# A minibinder at a fibrinogen C-terminal domain

The target is a fibrinogen C-terminal domain-containing protein from Euteleostomi: FLKNHHCANIFLLKGGKREEEKPFRDCADVYHAGFNKSGIYTIYINNMPEPKKVFCNMDINGGGWTVIQHREDGSLDFQRGWKEYKMGFGNPSGEYWLGNEFIFAITSQRQYTLRIELMDWEGNRAYSQYDRFHIGNEKQNYR

The starting design is a 64-residue minibinder: MPLTPEELLEAVAEVRPDDPTGSSRPAKAYRVFASGLSGDPEWREAAVEVLERLRMTAYLRPDD

Predicted structure:
């Protein structure tokens, strides 16, 4: 919006001197802006009309991880239909699925690494990371 | 016999044998999970097992 302008015009329109504001596209942007605590943040995903609340993990390997799915205590029902998996369900403060439409929009912004962590109920853990992760649109069944 | 977390990760990560395009490794984990949960019967059993037996968290971060 004002990437190539001095921030002074934005400050004057908003009634004060401030740094140029950039919308956070994902949790990496949040981390780069100096927010290094894990928690809930609002991101503005390209081509989506509304901002989206997500959990950002800032503790793993240099921070900036946008959580797209979280399971912890089994309390949320994940046996959902297409529409719910498209638009998301649950809450970033606990268990949730972000939504395939939002994951498509995020991974259309740039190239992403997908990290998956698994832990069983006895404490055994594993993870994988996959570079250049993206999915197709709804017509492609988000493949 | 229950699957270990690593066995489930491998199942989630595998390219389907009949995919001639050879989808990238990052897409495999997500496709298996999303397809199973969206009602694709081929993947549903693995996806339900992940949800019922394991704590899974999935994350995105830009490549460098």
């Amino acid at each position: 919006f004002l990437k190539n302008h001095h921030c002074a015009n934005i400050f004057l329109l908003k009634g004060g001197k401030r740094e140029e504001e950039k919308p956070f596209r994902d949790c990496a942007d949040v981390y780069h802006a100096g927010f290094n605590k894990s928690g809930i943040y609002t991101i503005y995903i390209n081509n989506m009309p509304e901002p989206k609340k997500v959990f950002c993990n800032m503790d793993i390997n240099g921070g900036g991880w946008t959580v797209i799915q979280h399971r912890e205590d089994g309390s949320l029902d994940f046996q959902r239909g297409w529409k719910e998996y498209k638009m998301g369900f649950g809450n970033p403060s606990g268990e949730y699925w972000l939504g395939n439409e939002f994951i498509f929009a995020i991974t259309s912004q740039r190239q992403y690494t997908l990290r998956i962590e698994l832990m069983d109920w006895e404490g055994n853990r594993a993870y994988s990371q996959y570079d250049r992760f993206h999915i197709g649109n709804e017509k492609q069944n988000y493949r | 016999m229950p699957l270990t977390p690593e066995e489930l990760l491998e199942a989630v990560a595998e390219v389907r044998p009949d995919d001639p395009t050879g989808s990238s490794r990052p897409a495999k984990a997500y496709r298996v999970f999303a397809s199973g949960l969206s009602g694709d019967p081929e993947w549903r059993e693995a996806a339900v097992e992940v949800l019922e037996r394991l704590r899974m968290t999935a994350y995105l971060r830009p490549d460098d």

The site spans several target strands and their neighbouring helices and loops. The binder's strand, residues 55–62, pairs with target backbone on both sides, around T66–R71 and T113–M119. Its second helix lies against hydrophobic target residues, including Y85, W97 and F133, and its third passes target F78. All structures and binding outcomes here come from computation, not measurement. Each mutant alters the running best, initially the starting design, and is compared with it.

## The second helix and nearby loops

The first mutation is G36L, in the second helix, where the glycine has no stable contact with the target. It is expected to strengthen the complex greatly and becomes the running best. The leucine lies against target Y85 and W97, while binder F33 gains contact with target I68, L114 and I116, and binder L37 leaves Y85. Leucine probably covers aromatic surface that glycine cannot reach, and may also steady the helix.

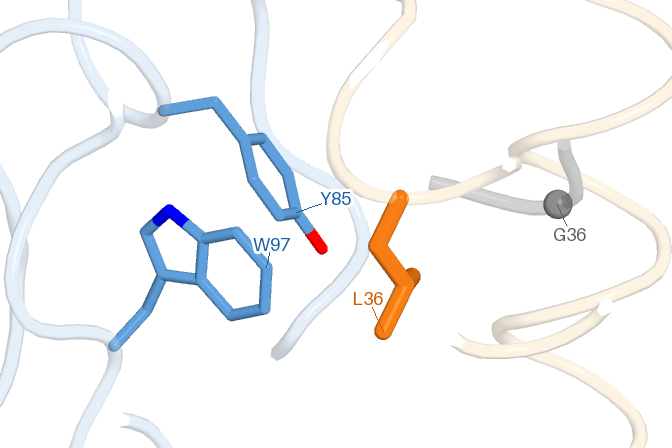
G36L beside target Y85 and W97, with the old binder laid onto the new pose; the old residue is gray, the new one orange and the target's residues blue. In every panel, a dashed line is a polar contact in that particular model; some don't hold up in repeat predictions, and the text doesn't count them.

G39P changes a loop glycine that only grazes target W82. It is a predicted gain for binding and is carried forward. The proline rests against target W82 and N141, and binder R44 also reaches W82. Its ring plausibly supplies nonpolar surface while restraining the loop.

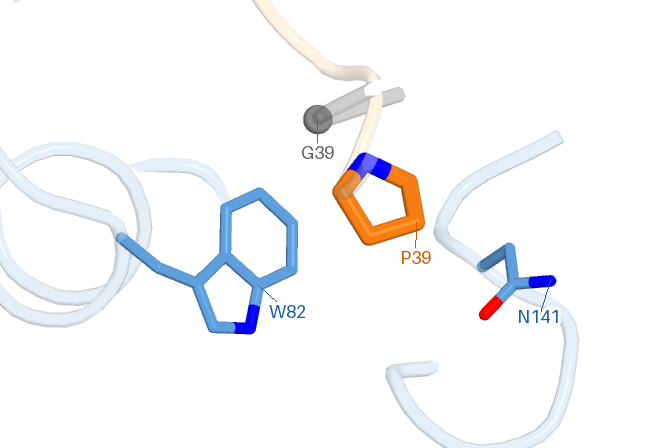
G39P with target W82 and N141.

P17F, in a loop, and K28F, in the second helix, together replace residues with no lasting target contact. Given these mutations, the variant is expected to surpass the running best in binding, and both are kept. Binder F17 spreads over target L118, M119, D120, N124, R125 and A126, whereas F28 merely brushes L118. This suggests that F17 contributes more, although neither mutation is tested alone.

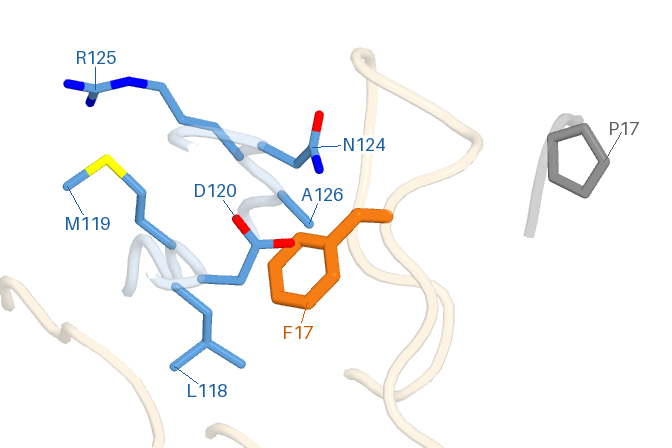
P17F with target L118–D120 and N124–A126, the old binder laid onto the new pose.

L37M replaces a leucine that now touches target W97, N100 and I135, with a backbone hydrogen bond to N100. The predicted consequence is preserved binding, so leucine stays. Methionine retains contact with W97 and N100 and reaches target I103 and Y142, but loses I135 and the hydrogen bond. The exchanges apparently balance.

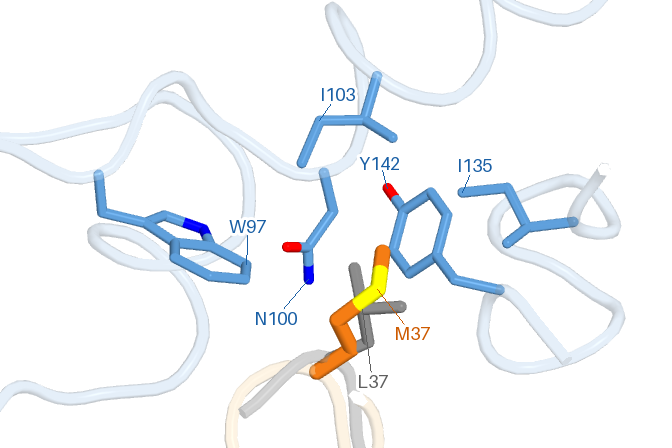
L37M among target W97, N100, I103, I135 and Y142.

In P26S, the original proline sits against target S128 and hydrogen-bonds through its backbone to target Y130. The mutation is expected to strengthen the complex and joins the running best. Serine keeps that bond and adds hydrogen bonds to S128 and Y130. A small hydroxyl side chain probably suits these polar partners better than a proline ring.

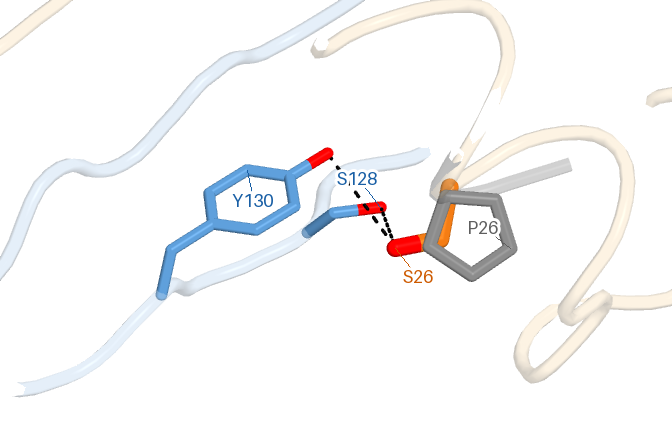
P26S with target S128 and Y130.

F28W enlarges a residue that has no consistent target contact in the running best. It is modelled as binding-neutral and is not adopted. Tryptophan only skims target L118, and binder A29 loses target I116 and L118, while binder Y30 and R55 gain contacts. The larger ring seems to find little to cover.

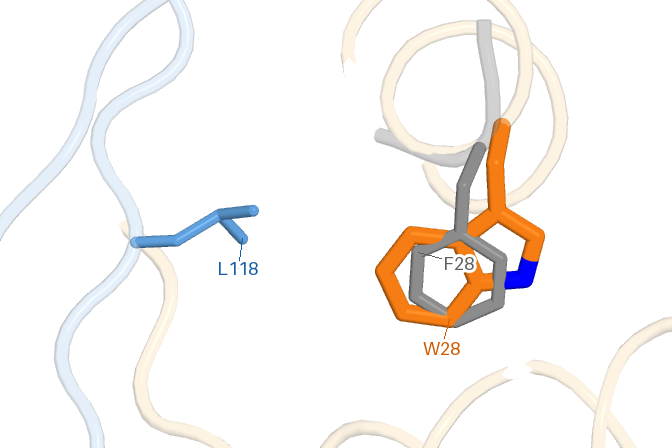
F28W near target L118.

## The strand and its surroundings

P62N alters the end of the binder's strand, where proline meets target D26, A28, R110 and Y112. The variant is expected to equal the running best in binding, and proline remains. Asparagine touches only R110 and Y112, and binder D63 loses some contacts with target Q111 and T113. These peripheral contacts may contribute little.

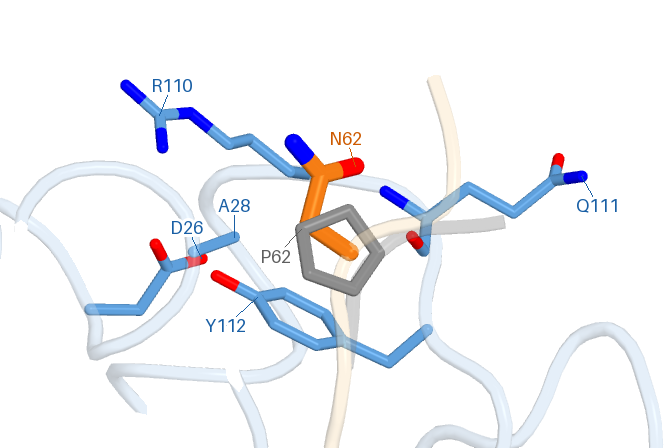
P62N with target D26, A28 and R110–Y112.

M56F replaces a methionine that lies against target I116 and L118 and forms backbone hydrogen bonds with target Q69 and R71. Its predicted consequence is preserved binding, and it is set aside. Phenylalanine keeps all these interactions, suggesting room for a ring but no reward for it. Binder S26 loses its bond to target S128, so that particular bond may be dispensable.

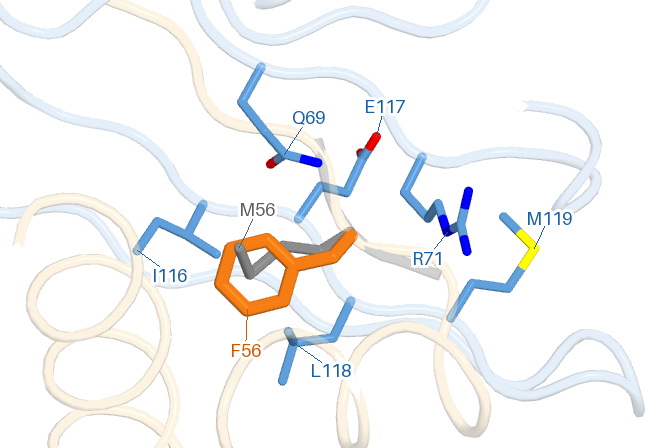
M56F with target Q69, R71 and I116–M119.

E49R reverses a charge in the third helix, where glutamate scarcely reaches target Q79. It is expected to leave the complex about as strong, and is not kept. Arginine is just as marginal to the interface, which probably explains the indifference to charge. Binder E52 loses its salt bridge with target R71, and binder L51 exchanges target F78 for R71.

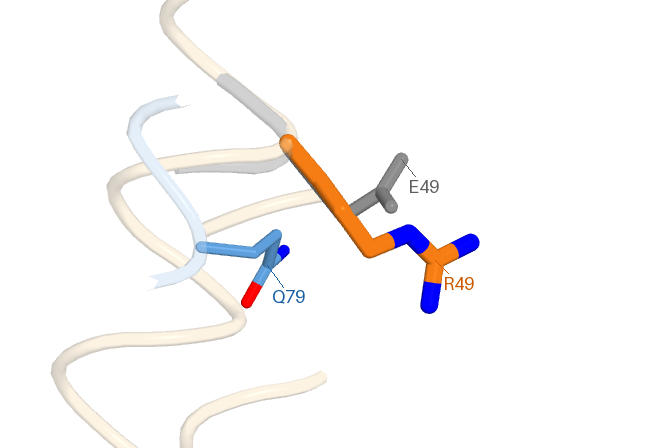
E49R near target Q79.

Back in the second helix, F33L shrinks a side chain nestled among target I68, W97, L114, I116 and F133. The mutation is binding-neutral in the prediction, so phenylalanine stays. Leucine loses I68 and F133 but holds the rest, apparently enough of this hydrophobic cluster.

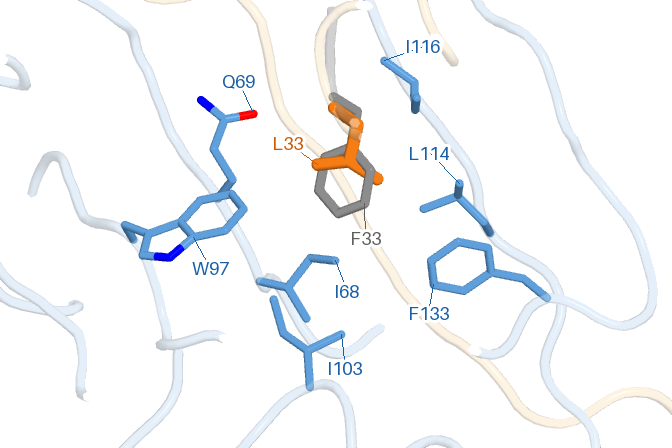
F33L among target I68, Q69, W97, I103, L114, I116 and F133.

The next mutant combines E45D and M56L. Binder E45 lightly touches target Q79 from the third helix, and M56 has its backbone bonds and its contacts with target I116 and L118. Given the pair, the variant is expected to match the running best in binding, and neither is retained. Aspartate hydrogen-bonds to Q79, while binder V48 loses that residue. Leucine reproduces methionine's contacts, consistent with position 56 accepting several hydrophobic shapes.

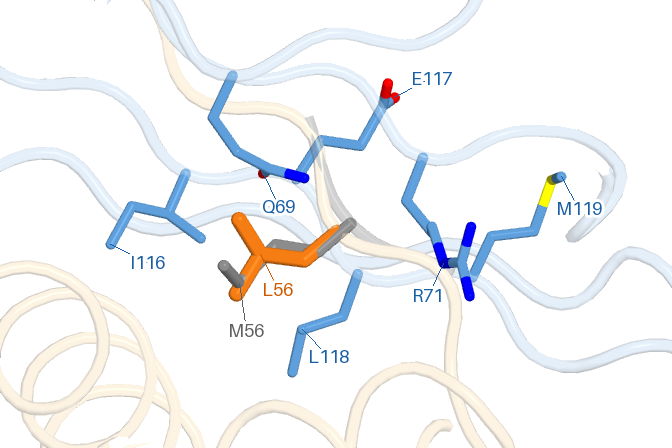
M56L with target Q69, R71 and I116–M119.

L54K changes the loop residue just before the strand, which leans on target D120. The computed consequence is preserved binding, and leucine remains. Lysine also leans on D120 but forms no salt bridge, which may be why the complementary charge brings no benefit.

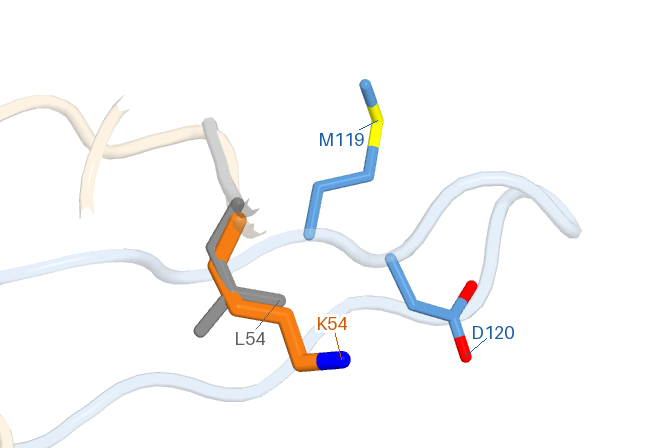
L54K with target M119 and D120.

## Loop and helix contacts across the site

F17R and E45Q are made together. Binder F17 covers target L118–D120 and N124–A126, while E45 grazes target Q79. The pair is expected to weaken the complex and is discarded. Arginine makes no sustained target contact, and glutamine still only grazes Q79. Loss of the aromatic contact is the likeliest cause, though it is not isolated, and the bonds from binder S26 to target S128 and binder E52 to target R71 also disappear.

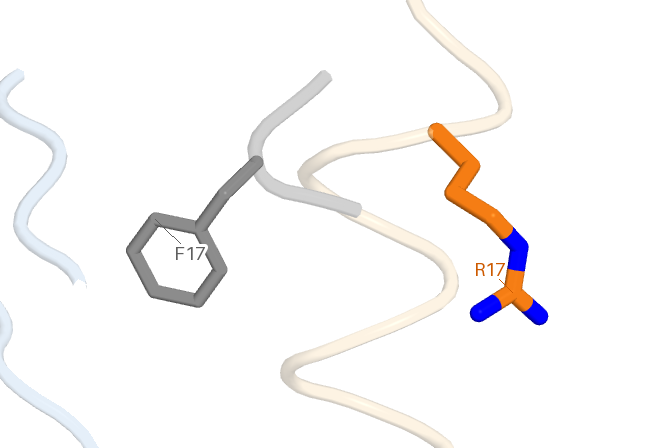
F17R, with the old binder laid onto the new pose and no target residue close enough to be drawn.

P39N and E52I replace the proline against target W82 and N141 and the glutamate salt-bridged to target R71. Together they are predicted to be binding-neutral, and neither is adopted. Asparagine keeps W82 and hydrogen-bonds to N141, while I52 lacks the salt bridge but gains a backbone hydrogen bond to target W121. Contact with W82 may matter more than proline's rigidity, although opposing effects could cancel.

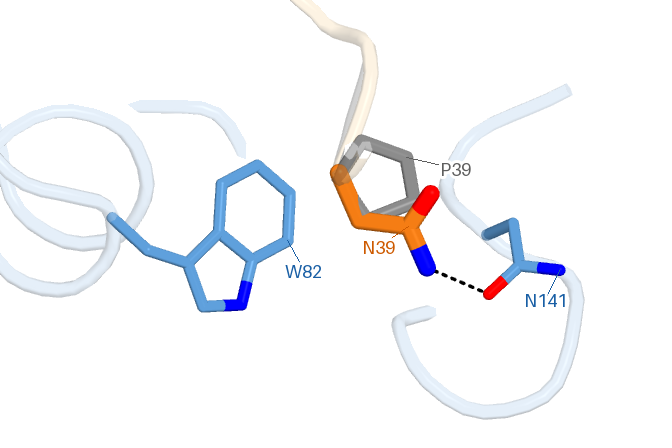
P39N with target W82 and N141.

L36F exchanges the leucine lying against target Y85 and W97. The variant is expected to equal the running best in binding, so leucine is retained. Phenylalanine touches the same residues, while binder L37 gains target Y142 and loses its hydrogen bond to target N100. Either hydrophobic side chain seems sufficient to cover this surface.

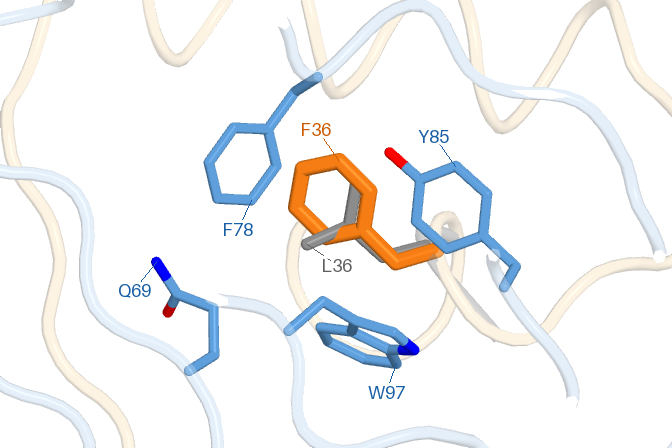
L36F with target Q69, F78, Y85 and W97.

## The centre and start of the strand

F33L returns, now with A58V. Binder F33 occupies the cluster of target I68, W97, L114, I116 and F133, and A58 touches I68 while pairing with the backbone of target I68 and Q69. The predicted consequence is preserved binding, and the running best stands. Valine keeps the pairing and adds side-chain contact with Q69 and I116, while L33 loses only I68. Since F33L alone is also predicted to be neutral, valine appears to add little.

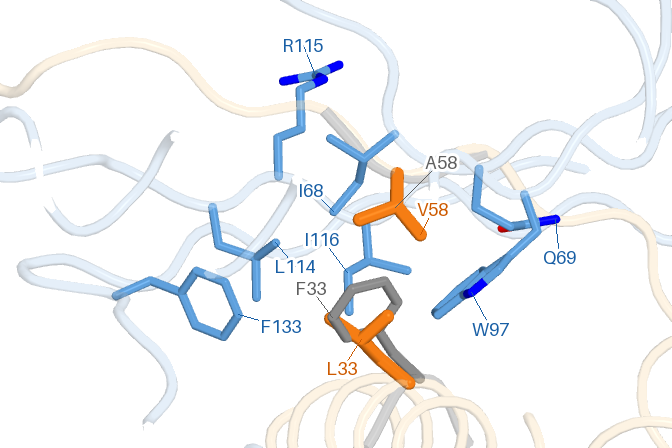
A58V and F33L with target I68, Q69, W97, L114, R115, I116 and F133.

R55Q replaces an arginine that contacts target E72, M119 and W121, pairs with the M119 backbone and hydrogen-bonds to the backbone of target D120. It is expected to leave the strength of the complex unchanged and is not carried forward. Glutamine keeps the contacts and pairing, trading the D120 bond for one to the E72 backbone. The positive charge therefore seems unnecessary.

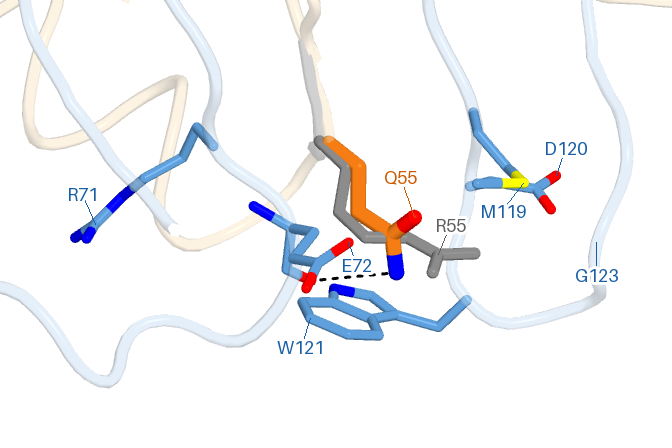
R55Q with target R71, E72, M119, D120, W121 and G123.

## What the target asks of a binder

The best design carries P17F, P26S, K28F, G36L and G39P. It is predicted to bind far better than the start, with a confidently modelled interface.

Its sequence is: MPLTPEELLEAVAEVRFDDPTGSSRSAFAYRVFASLLSPDPEWREAAVEVLERLRMTAYLRPDD

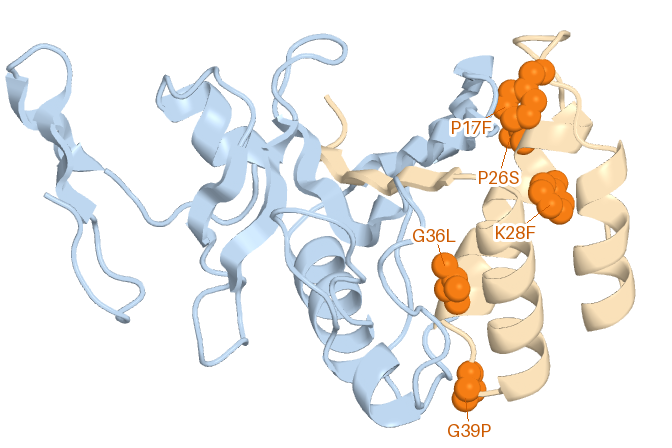
The final complex, with the target pale blue, the binder pale orange and side chains that differ from the start as orange spheres.

The predictions favor a binder strand paired with target backbone on both sides, supported by hydrophobic side chains from the second helix. Binder position 36 gives the largest predicted gain, with leucine or phenylalanine covering target Y85 and W97. Position 33 accepts the same pair, position 37 leucine or methionine, and position 56 methionine, leucine or phenylalanine. Binder Y30, Y59 and L60 also make broad contacts, but their preferences are untested.

Around this core, the predictions favor serine at binder position 26 beside target S128 and Y130, and a residue at 39 that reaches target W82, such as proline. They also favor phenylalanine at 17 over target L118–D120 and N124–A126, on evidence from paired mutations. Glycine at 36 or 39, proline at 26 and probably arginine at 17 are best avoided. Further bulk at 28, 36 or 56, and the charge changes tried at 49, 54 and 55, bring no predicted advantage.